# A nanobody against bacterial DNA polymerase subunit beta

The target is DNA polymerase subunit beta from bacteria, possibly a single domain of it.

Target sequence: MKKTPPSKPRKVKEATIEYAVRKIKVNSAVVRERIPFDPKKIAAFCKRWKISEFSFFGSVLREDFRPDSDVDVLVSFEPNAGWSLFDLVSMQEELEVMFKRKVDLVEKEAIRNPYRRHAILAGREIIHAIN

Starting nanobody, numbered sequentially along the chain: QVQLQESGGGLVQAGGSLRLSCAVSGSTSNIRAKGWYRQAPGKQREFVASILFTGTLDYRDSVKGRFTISRDNAKNTVYLQMNSLKPEDTAVYYCNAWARGTGGSAIGTDYWGQGTQVTVSS

Predicted starting complex, target first:
């Protein structure tokens, strides 16, 4: 088996294996009605930045999304990607160009509040994932 | 605001080359992307090429290998080198710049030039 058990940033249980083998929900129709985007460009962005999972969460998935709302994006990186905070800013600004609006980029493994982490993961829409 | 001025369009034989220029002026500090779009008669405007402030480049598949986008940040100018031109490249070419929103607005703004005609004869 080529896939290794995931390394977790903190005492997160084996959730990393779970994300790697889950059947990917590819229903992006709701988000695409609100934020026109090209899935091929998302895939290329993820490949360039070594992103293993890319999801929307927050208001873009709810009925209270406004034309001027921020877009919340959740990412996980491949092991040892090694990005700095300046790289995260660059990623966020590239997504802002793509979506034509402010983007809040959140790294899944950096979320420390377990209630916030659970709520975000339970409500997310996965757009791109590897494995 | 932001003003865009295209130049370099014209009539050229198939297989020939043209270089488009776009001078960007005004309040440019929030510009995060510059690029080129084109519109042929009776068709929708379509993406051609872009360059992000990070240096990331993107091209429409049909122009890859023939067109090259570049910039001169000192002159606030973006270029489109068009080689091996084909009759299907005939269109009005528009320069575009996208600026990040300011004053608490999440919405950015697209700015467009007036366009420059490119005509490729067979």
């Amino acid at each position: 088996m080529k896939k290794t058990p995931p390394s977790k940033p903190r005492k997160v249980k084996e959730a990393t294996i779970e994300y790697a083998v889950r059947k990917i929900k590819v229903n992006s129709a709701v988000v695409r009605e609100r934020i026109p985007f090209d899935p091929k460009k998302i895939a290329a962005f993820c490949k360039r930045w070594k992103i293993s999972e890319f999801s929307f969460f927050g208001s873009v998935l709810r009925e209270d999304f406004r034309p001027d709302s921020d877009v919340d994006v959740l990412v996980s990186f491949e092991p040892n990607a090694g990005w700095s905070l300046f790289d995260l800013v660059s990623m966020q600004e590239e997504l802002e160009v793509m979506f034509k609006r402010k983007v809040d980029l959140v790294e899944k493994e950096a979320i420390r509040n377990p209630y916030r982490r659970h709520a975000i993961l339970a409500g997310r829409e996965i757009i791109h994932a590897i494995n | 605001q932001v003003q865009l001025q295209e130049s370099g369009g014209g009539l050229v034989q198939a297989g020939g080359s043209l270089r488009l220029s776009c001078a960007v002026s005004g309040s440019t500090s929030n510009i995060r992307a510059k690029g080129w779009y084109r519109q042929a008669p009776g068709k929708q405007r379509e993406f051609v090429a872009s360059i992000l402030f990070t240096g990331t480049l993107d091209y429409r598949d049909s122009v890859k290998g023939r067109f090259t986008i570049s910039r001169d940040n000192a002159k606030n100018t973006v270029y489109l080198q068009m080689n091996s031109l084909k009759p299907e490249d005939t269109a009005v070419y528009y320069c575009n710049a996208w600026a990040r929103g300011t004053g608490g607005s999440a919405i950015g703004t697209d700015y467009w030039g007036q366009g420059t005609q490119v005509t490729v004869s067979s």

All structures and binding outcomes here are computational predictions, and none was measured.

## CDR2 and the acidic helix

The first design, F53K in CDR2, was predicted to weaken binding greatly. The binder's Phe53 had packed against the target's Glu93, and with lysine there the complex could not be modelled reliably. Lysine might seem a natural partner for glutamate, so the contacts leave this unexplained.

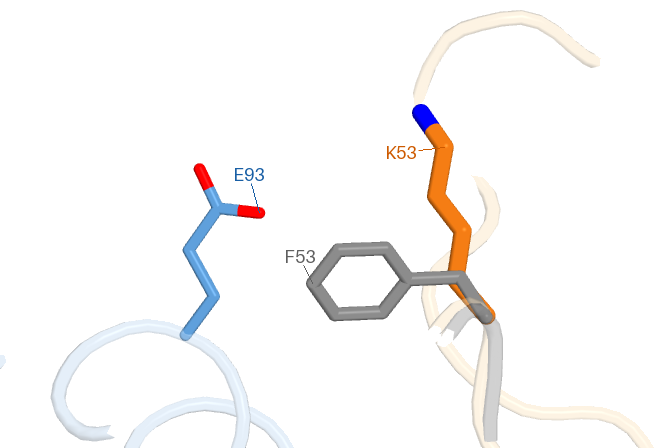
F53K overlaid on the earlier pose near Glu93, with the old side chain gray, the new one orange and target residues blue. Throughout, dashed lines are the polar contacts of just the one model drawn; a bond that most other predictions lack is treated as absent in the text.

Next door, T54H left predicted binding about the same. Threonine had packed against and hydrogen-bonded to the target's Glu94, whereas histidine bonded to Glu93, and the binder's Phe53 lost its packing there. One polar contact seemed to stand in for another, and the starting design remained the running best.

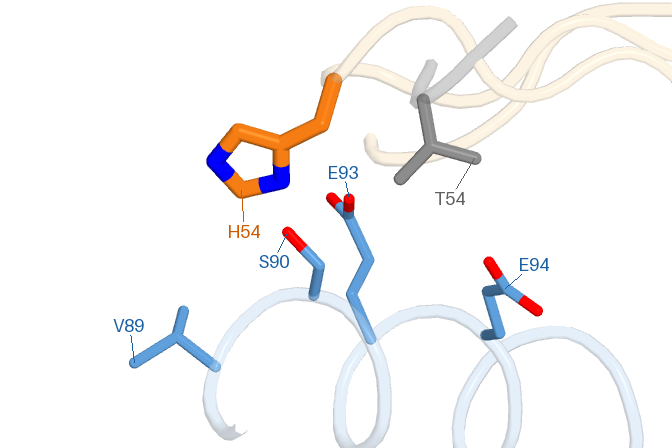
T54H with the target's Ser90, Glu93 and Glu94.

## CDR3 and the target's loops

Combining F53R with the CDR3 changes A106S and I107R was predicted to strengthen binding. Arg53 replaced phenylalanine's packing with a salt bridge to the target's Glu93. Ser106 kept alanine's backbone bond to the target's Lys102 and added hydrogen bonds to Asp70 and the backbone of Asp68.

Arg107, like isoleucine, lay against the target's Pro67, Asp68 and Arg101, but it also bonded to the Pro67 backbone, while sitting near Arg101's like charge. No change could be credited alone, and all three passed into the new running best.

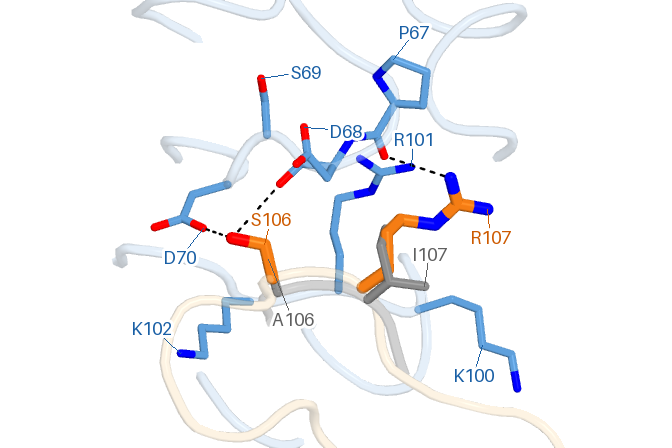
A106S and I107R with the target's Pro67 to Asp70 and Lys100 to Lys102.

A design with A33V, S106A and D110T was predicted to bind much more weakly and gave no dependable model. Ala33 had rested on the target's Val97, Ser106 had bonded to Asp68 and Asp70, and Asp110 had formed a salt bridge with Lys100. Crowding at Val97 or the loss of polar partners could have been responsible.

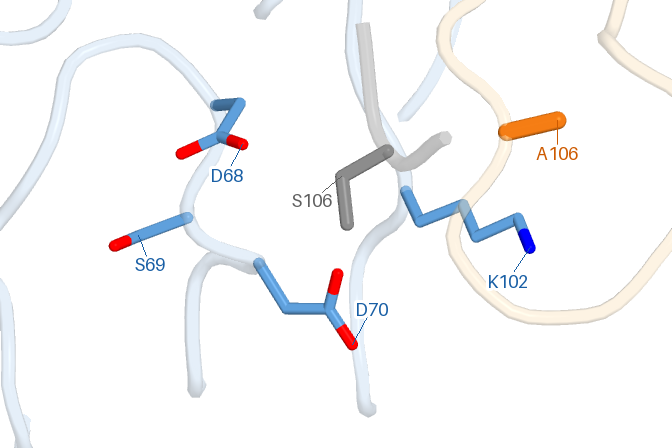
S106A overlaid on the earlier pose near the target's Asp68, Ser69, Asp70 and Lys102.

W98D alone sharply weakened predicted binding. The binder's Trp98 had spread across the target's Glu96, Val97 and Lys100, and no convincing complex emerged without it. Aspartate probably covered too little of this surface while bringing negative charge toward Glu96.

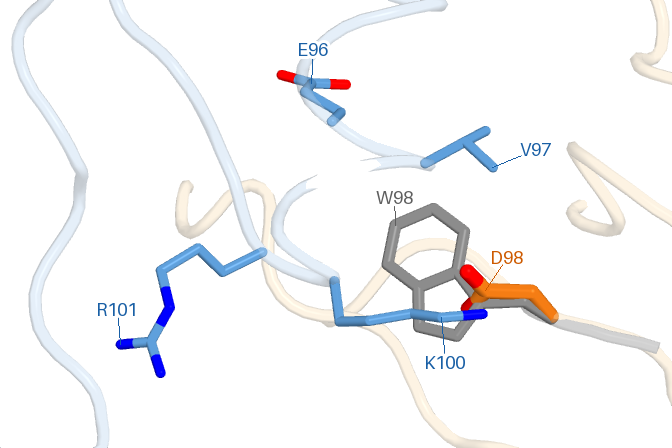
W98D overlaid on the earlier pose near the target's Glu96, Val97, Lys100 and Arg101.

G103A made little predicted difference and was not kept. Glycine's backbone had hydrogen-bonded to the target's Lys102, which alanine only grazed, and the binder's Ser106 also stopped packing on that lysine. These contacts appeared dispensable.

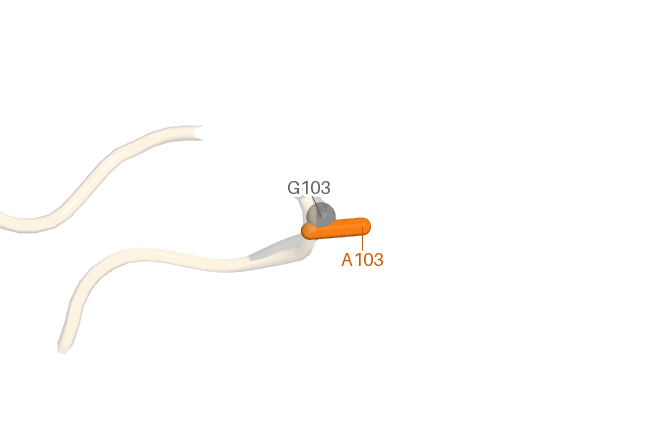
G103A, with no target residue close enough to be drawn.

Together, N96I, S105W and R107Y were predicted to weaken binding severely, leaving the nanobody without a reliable placement. Its Asn96 had made no consistent target contact, Ser105 had bonded through its backbone to the target's Lys102, and Arg107 had lain against Pro67, Asp68 and Arg101. Two new aromatic rings may have fitted poorly here, although the changes could not be separated.

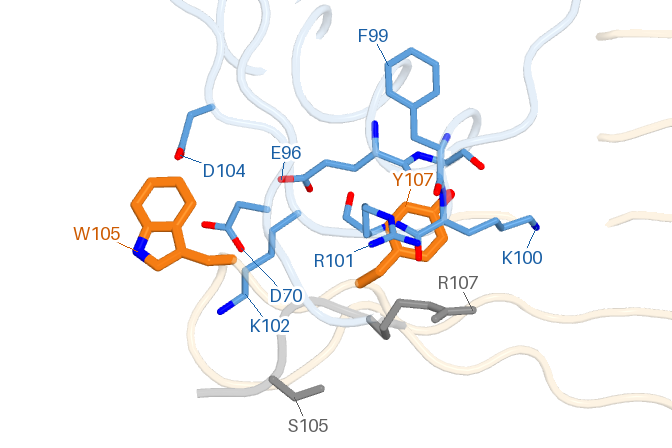
R107Y and S105W overlaid on the earlier pose, with target residues including Asp70, Lys100, Arg101 and Lys102.

## CDR2 around Arg48 and Val97

T56Y was predicted to strengthen binding and became part of the running best. Threonine had hydrogen-bonded to the target's Glu94. The longer tyrosine packed on both Glu94 and Arg48 and bonded to the latter, suggesting that a ring with a polar tip suited the span between two helices. Farther away, the binder's Ser106 traded packing on Lys102 for packing on Ser69 and another bond to the Lys102 backbone.

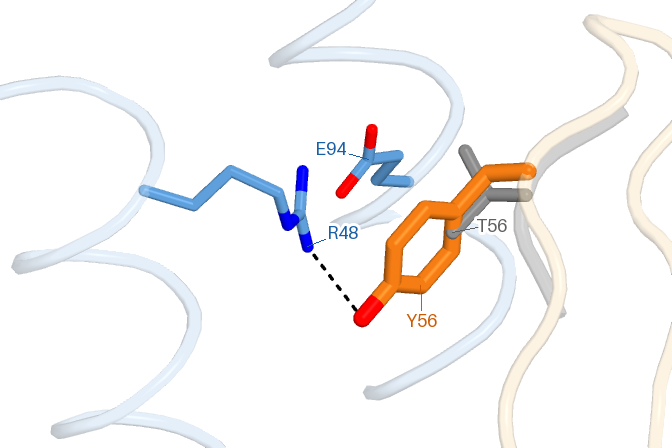
T56Y with the target's Arg48 and Glu94.

With L52T, predicted binding hardly moved, and leucine stayed. It had packed against the target's Glu94 and Val97, while the smaller threonine only brushed Val97. Leucine's packing had apparently contributed little.

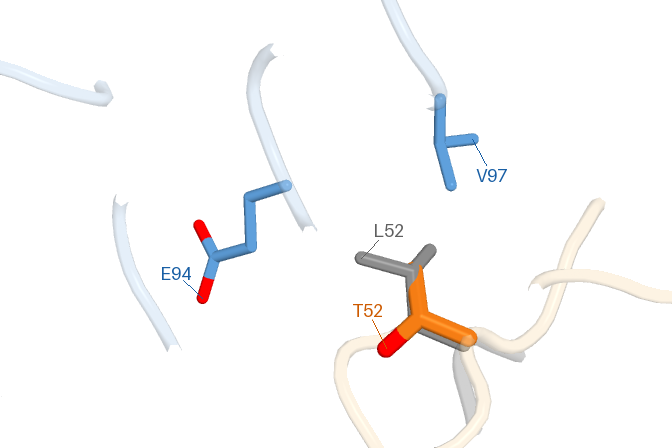
L52T with the target's Glu94 and Val97.

## The charged contacts and the CDR3 backbone

G108S brought a large predicted loss of binding. Glycine had made a backbone-to-backbone hydrogen bond with the target's Lys100, and serine still bonded to that backbone. However, although Trp98 gained packing on the target's Arg101, the binder's Gly103 and Ser105 lost their bonds to Lys102, and Ser106 lost its bond to Ser69. Glycine may have allowed a loop shape that serine disturbed.

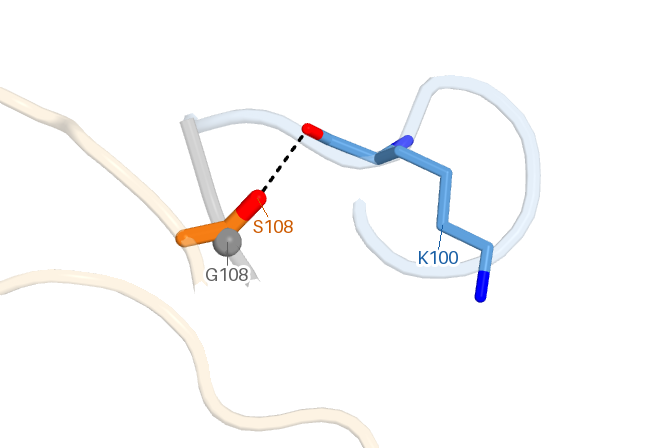
G108S with the target's Lys100.

The combination of R32E, L52F and R100N was also predicted to weaken binding greatly, and its placement was uncertain. In CDR1, Arg32 had by now only skimmed the target's Glu93 and Val97. Leu52 had packed on Glu94 and Val97, and the binder's Arg100 had formed a salt bridge with Glu96. Removing two positive charges and adding a negative one plausibly suited this acidic helix poorly, but no single change could be blamed.

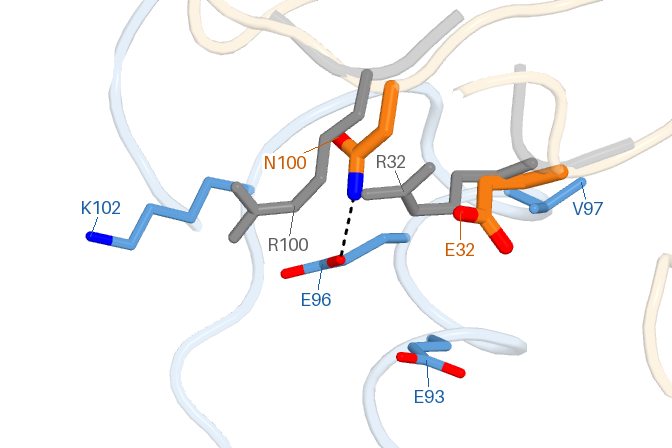
R100N and R32E with the target's Glu93, Glu96, Val97 and Lys102.

Much weaker binding was predicted for R53M, G101F and S106V together, again without a trustworthy complex. Methionine could not keep Arg53's salt bridge to the target's Glu93, and valine lacked Ser106's hydroxyl for bonding around Asp70. Phenylalanine added bulk where the binder's Gly101 had lightly contacted Lys102. Any of these could have mattered.

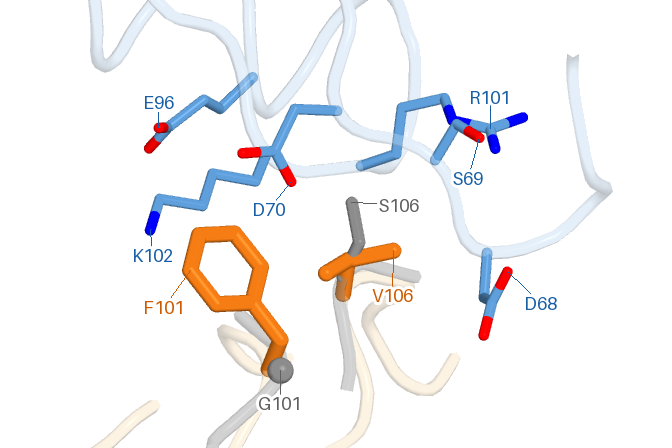
S106V and G101F with target residues including Asp68, Ser69, Asp70 and Lys102.

Reversing one charge with R53E was predicted to weaken binding markedly. The salt bridge to the target's Glu93 vanished, and glutamate found no lasting partner, probably because the two acids repelled each other. In CDR3, Ser106 lost bonds to the target's Ser69 and Lys102, and Arg107 lost packing on Pro67. Still, charge could not be the whole story at position 53, given the earlier lysine result.

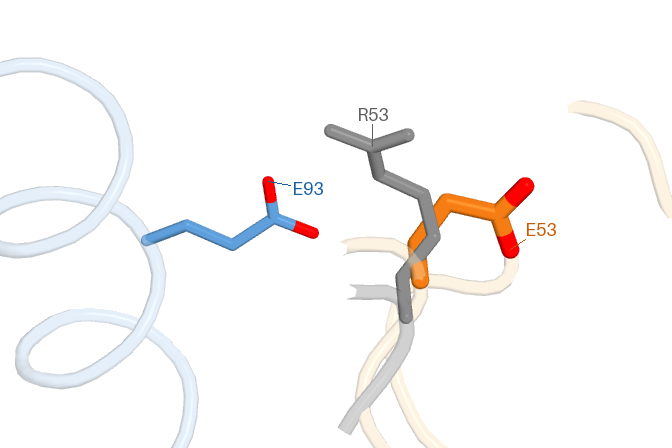
R53E with the target's Glu93.

S106R weakened predicted binding, though less drastically. Arginine formed a salt bridge with the target's Asp70 but gave up serine's hydrogen bonds to the Ser69 and Asp70 backbone and brought positive charge near Lys102. The binder's Arg100 and Gly103 lost contacts too. A compact side chain seemed to fit this spot better.

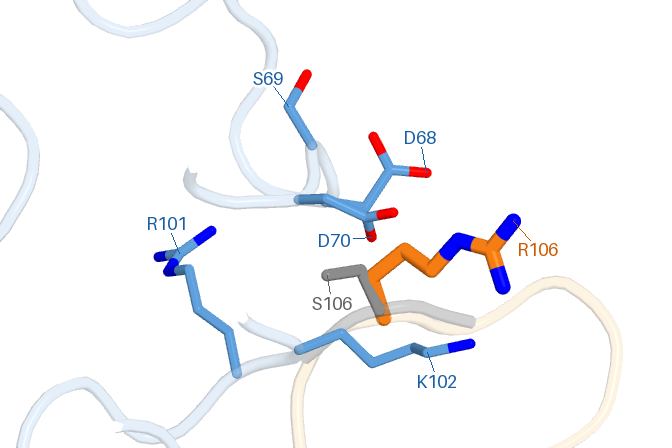
S106R with the target's Asp68, Ser69, Asp70, Arg101 and Lys102.

On its own, R100N was predicted to weaken binding substantially. The binder's Arg100 had packed on the target's Glu96 and Lys102 and formed a salt bridge with Glu96, whereas the short, neutral asparagine held no stable contact. Gly103, Ser105 and Ser106 each lost a hydrogen bond to the target as well, suggesting that arginine helped anchor CDR3.

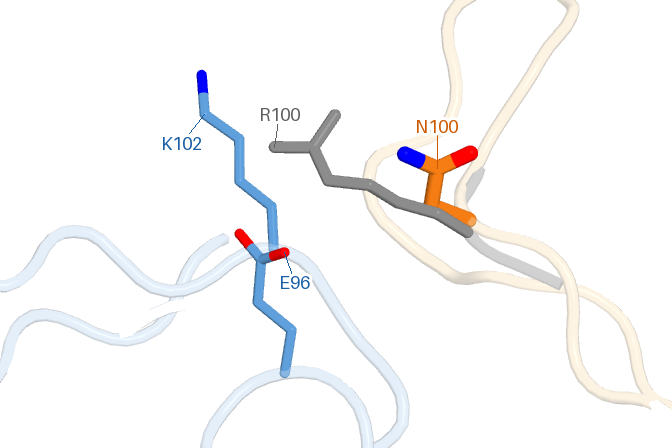
R100N with the target's Glu96 and Lys102.

## CDR2 around Lys41 and Met98

Predicted binding was essentially unchanged by D58W, which was set aside. Aspartate's salt bridge to the target's Lys41 gave way to tryptophan packing on Lys41, Val97 and Met98. The binder's Asp61 gained a salt bridge to Lys40, while Tyr56 came off Glu94. Gains and losses seemed to cancel.

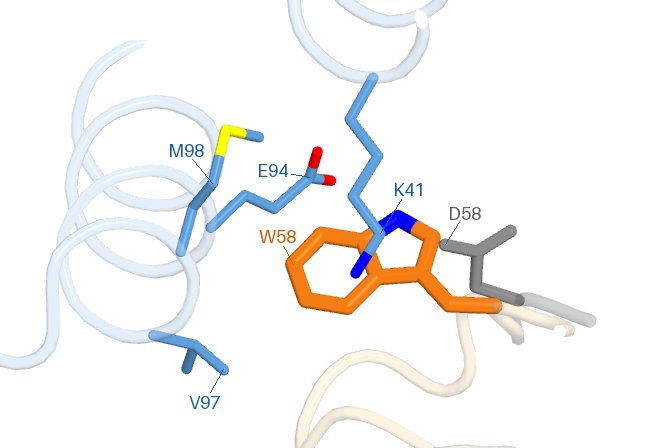
D58W with the target's Lys41, Glu94, Val97 and Met98.

L52F by itself was predicted to strengthen binding greatly and joined the running best. Phenylalanine kept leucine's packing on the target's Glu94 and Val97 and also reached Met98, probably filling this partly hydrophobic patch more completely than leucine or threonine had.

Its neighbors adjusted: Thr54 packed on and bonded to the target's Glu94, and Asp58 packed on Lys41, while Tyr56 lost its Arg48 hydrogen bond and its Glu94 packing. The earlier combination containing L52F had thus concealed a favorable change.

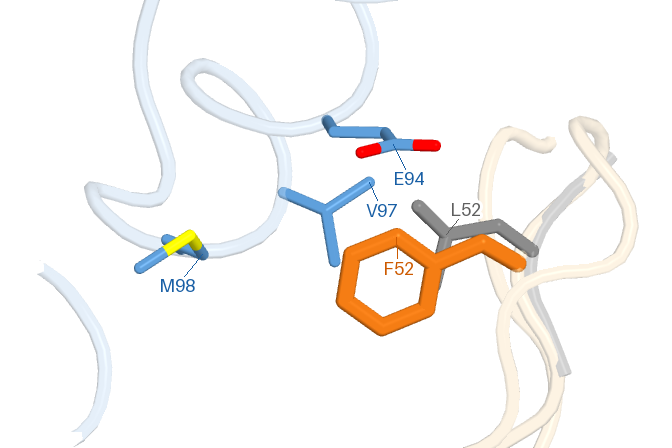
L52F with the target's Glu94, Val97 and Met98.

A design carrying F52D, Y56K and R100K was predicted to bind far more weakly, with no reliable complex. Aspartate replaced the ring on the target's Glu94, Val97 and Met98, and lysine put a positive charge where tyrosine had packed on Arg48. Position 100 stayed positive but lost the arginine that had paired with the target's Glu96. The individual costs remained unknown.

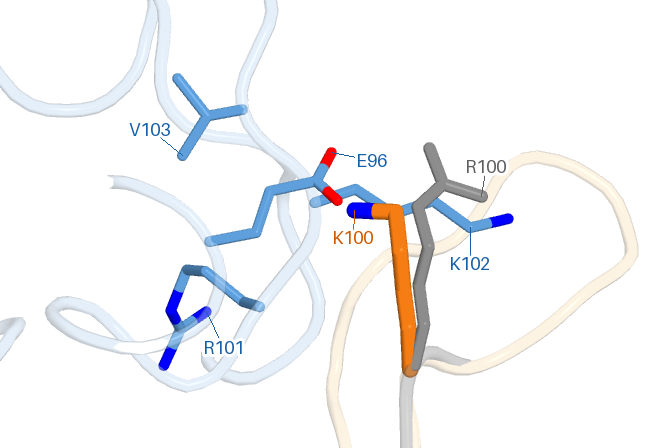
R100K overlaid on the earlier pose near the target's Glu96, Arg101, Lys102 and Val103.

## The whole interface

The best design overall carried L52F, F53R, T56Y, A106S and I107R. It was predicted to bind much more strongly than the starting nanobody, with a confidently modelled interface.

Final sequence: QVQLQESGGGLVQAGGSLRLSCAVSGSTSNIRAKGWYRQAPGKQREFVASIFRTGYLDYRDSVKGRFTISRDNAKNTVYLQMNSLKPEDTAVYYCNAWARGTGGSSRGTDYWGQGTQVTVSS

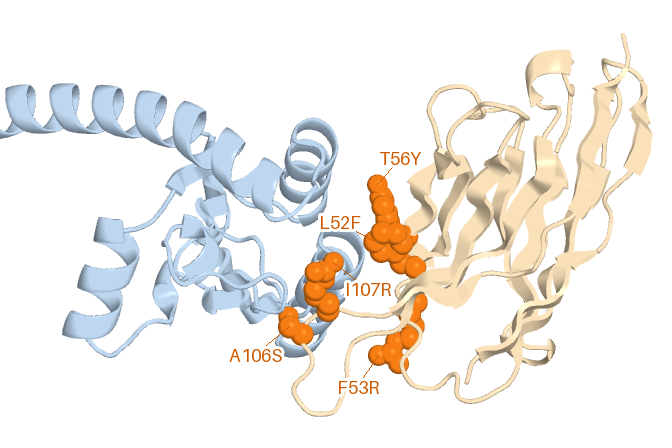
The final complex, with the target pale blue, the binder pale orange and the changed side chains as orange spheres.

The predictions favor a binder that covers the target's Val97 and Met98 with aromatic side chains and meets the nearby glutamates with arginines. On the binder, that means Phe52 and Trp98 for packing, Arg53 facing Glu93 and Arg100 facing Glu96. Tyr56 adds packing against the target's Arg48, while positions 54, 58 and 103 each tolerated a substitution.

Along the target's loops, the predictions favor a small, hydrogen-bonding Ser106 near Asp70 and a glycine at 108 against the Lys100 backbone. Arg107 and Asp110 make contacts here too, though neither was tested alone. They disfavor acids at binder positions 53 and 98, lysine at 53, a short neutral residue at 100, arginine at 106 and even a side chain as small as serine at 108.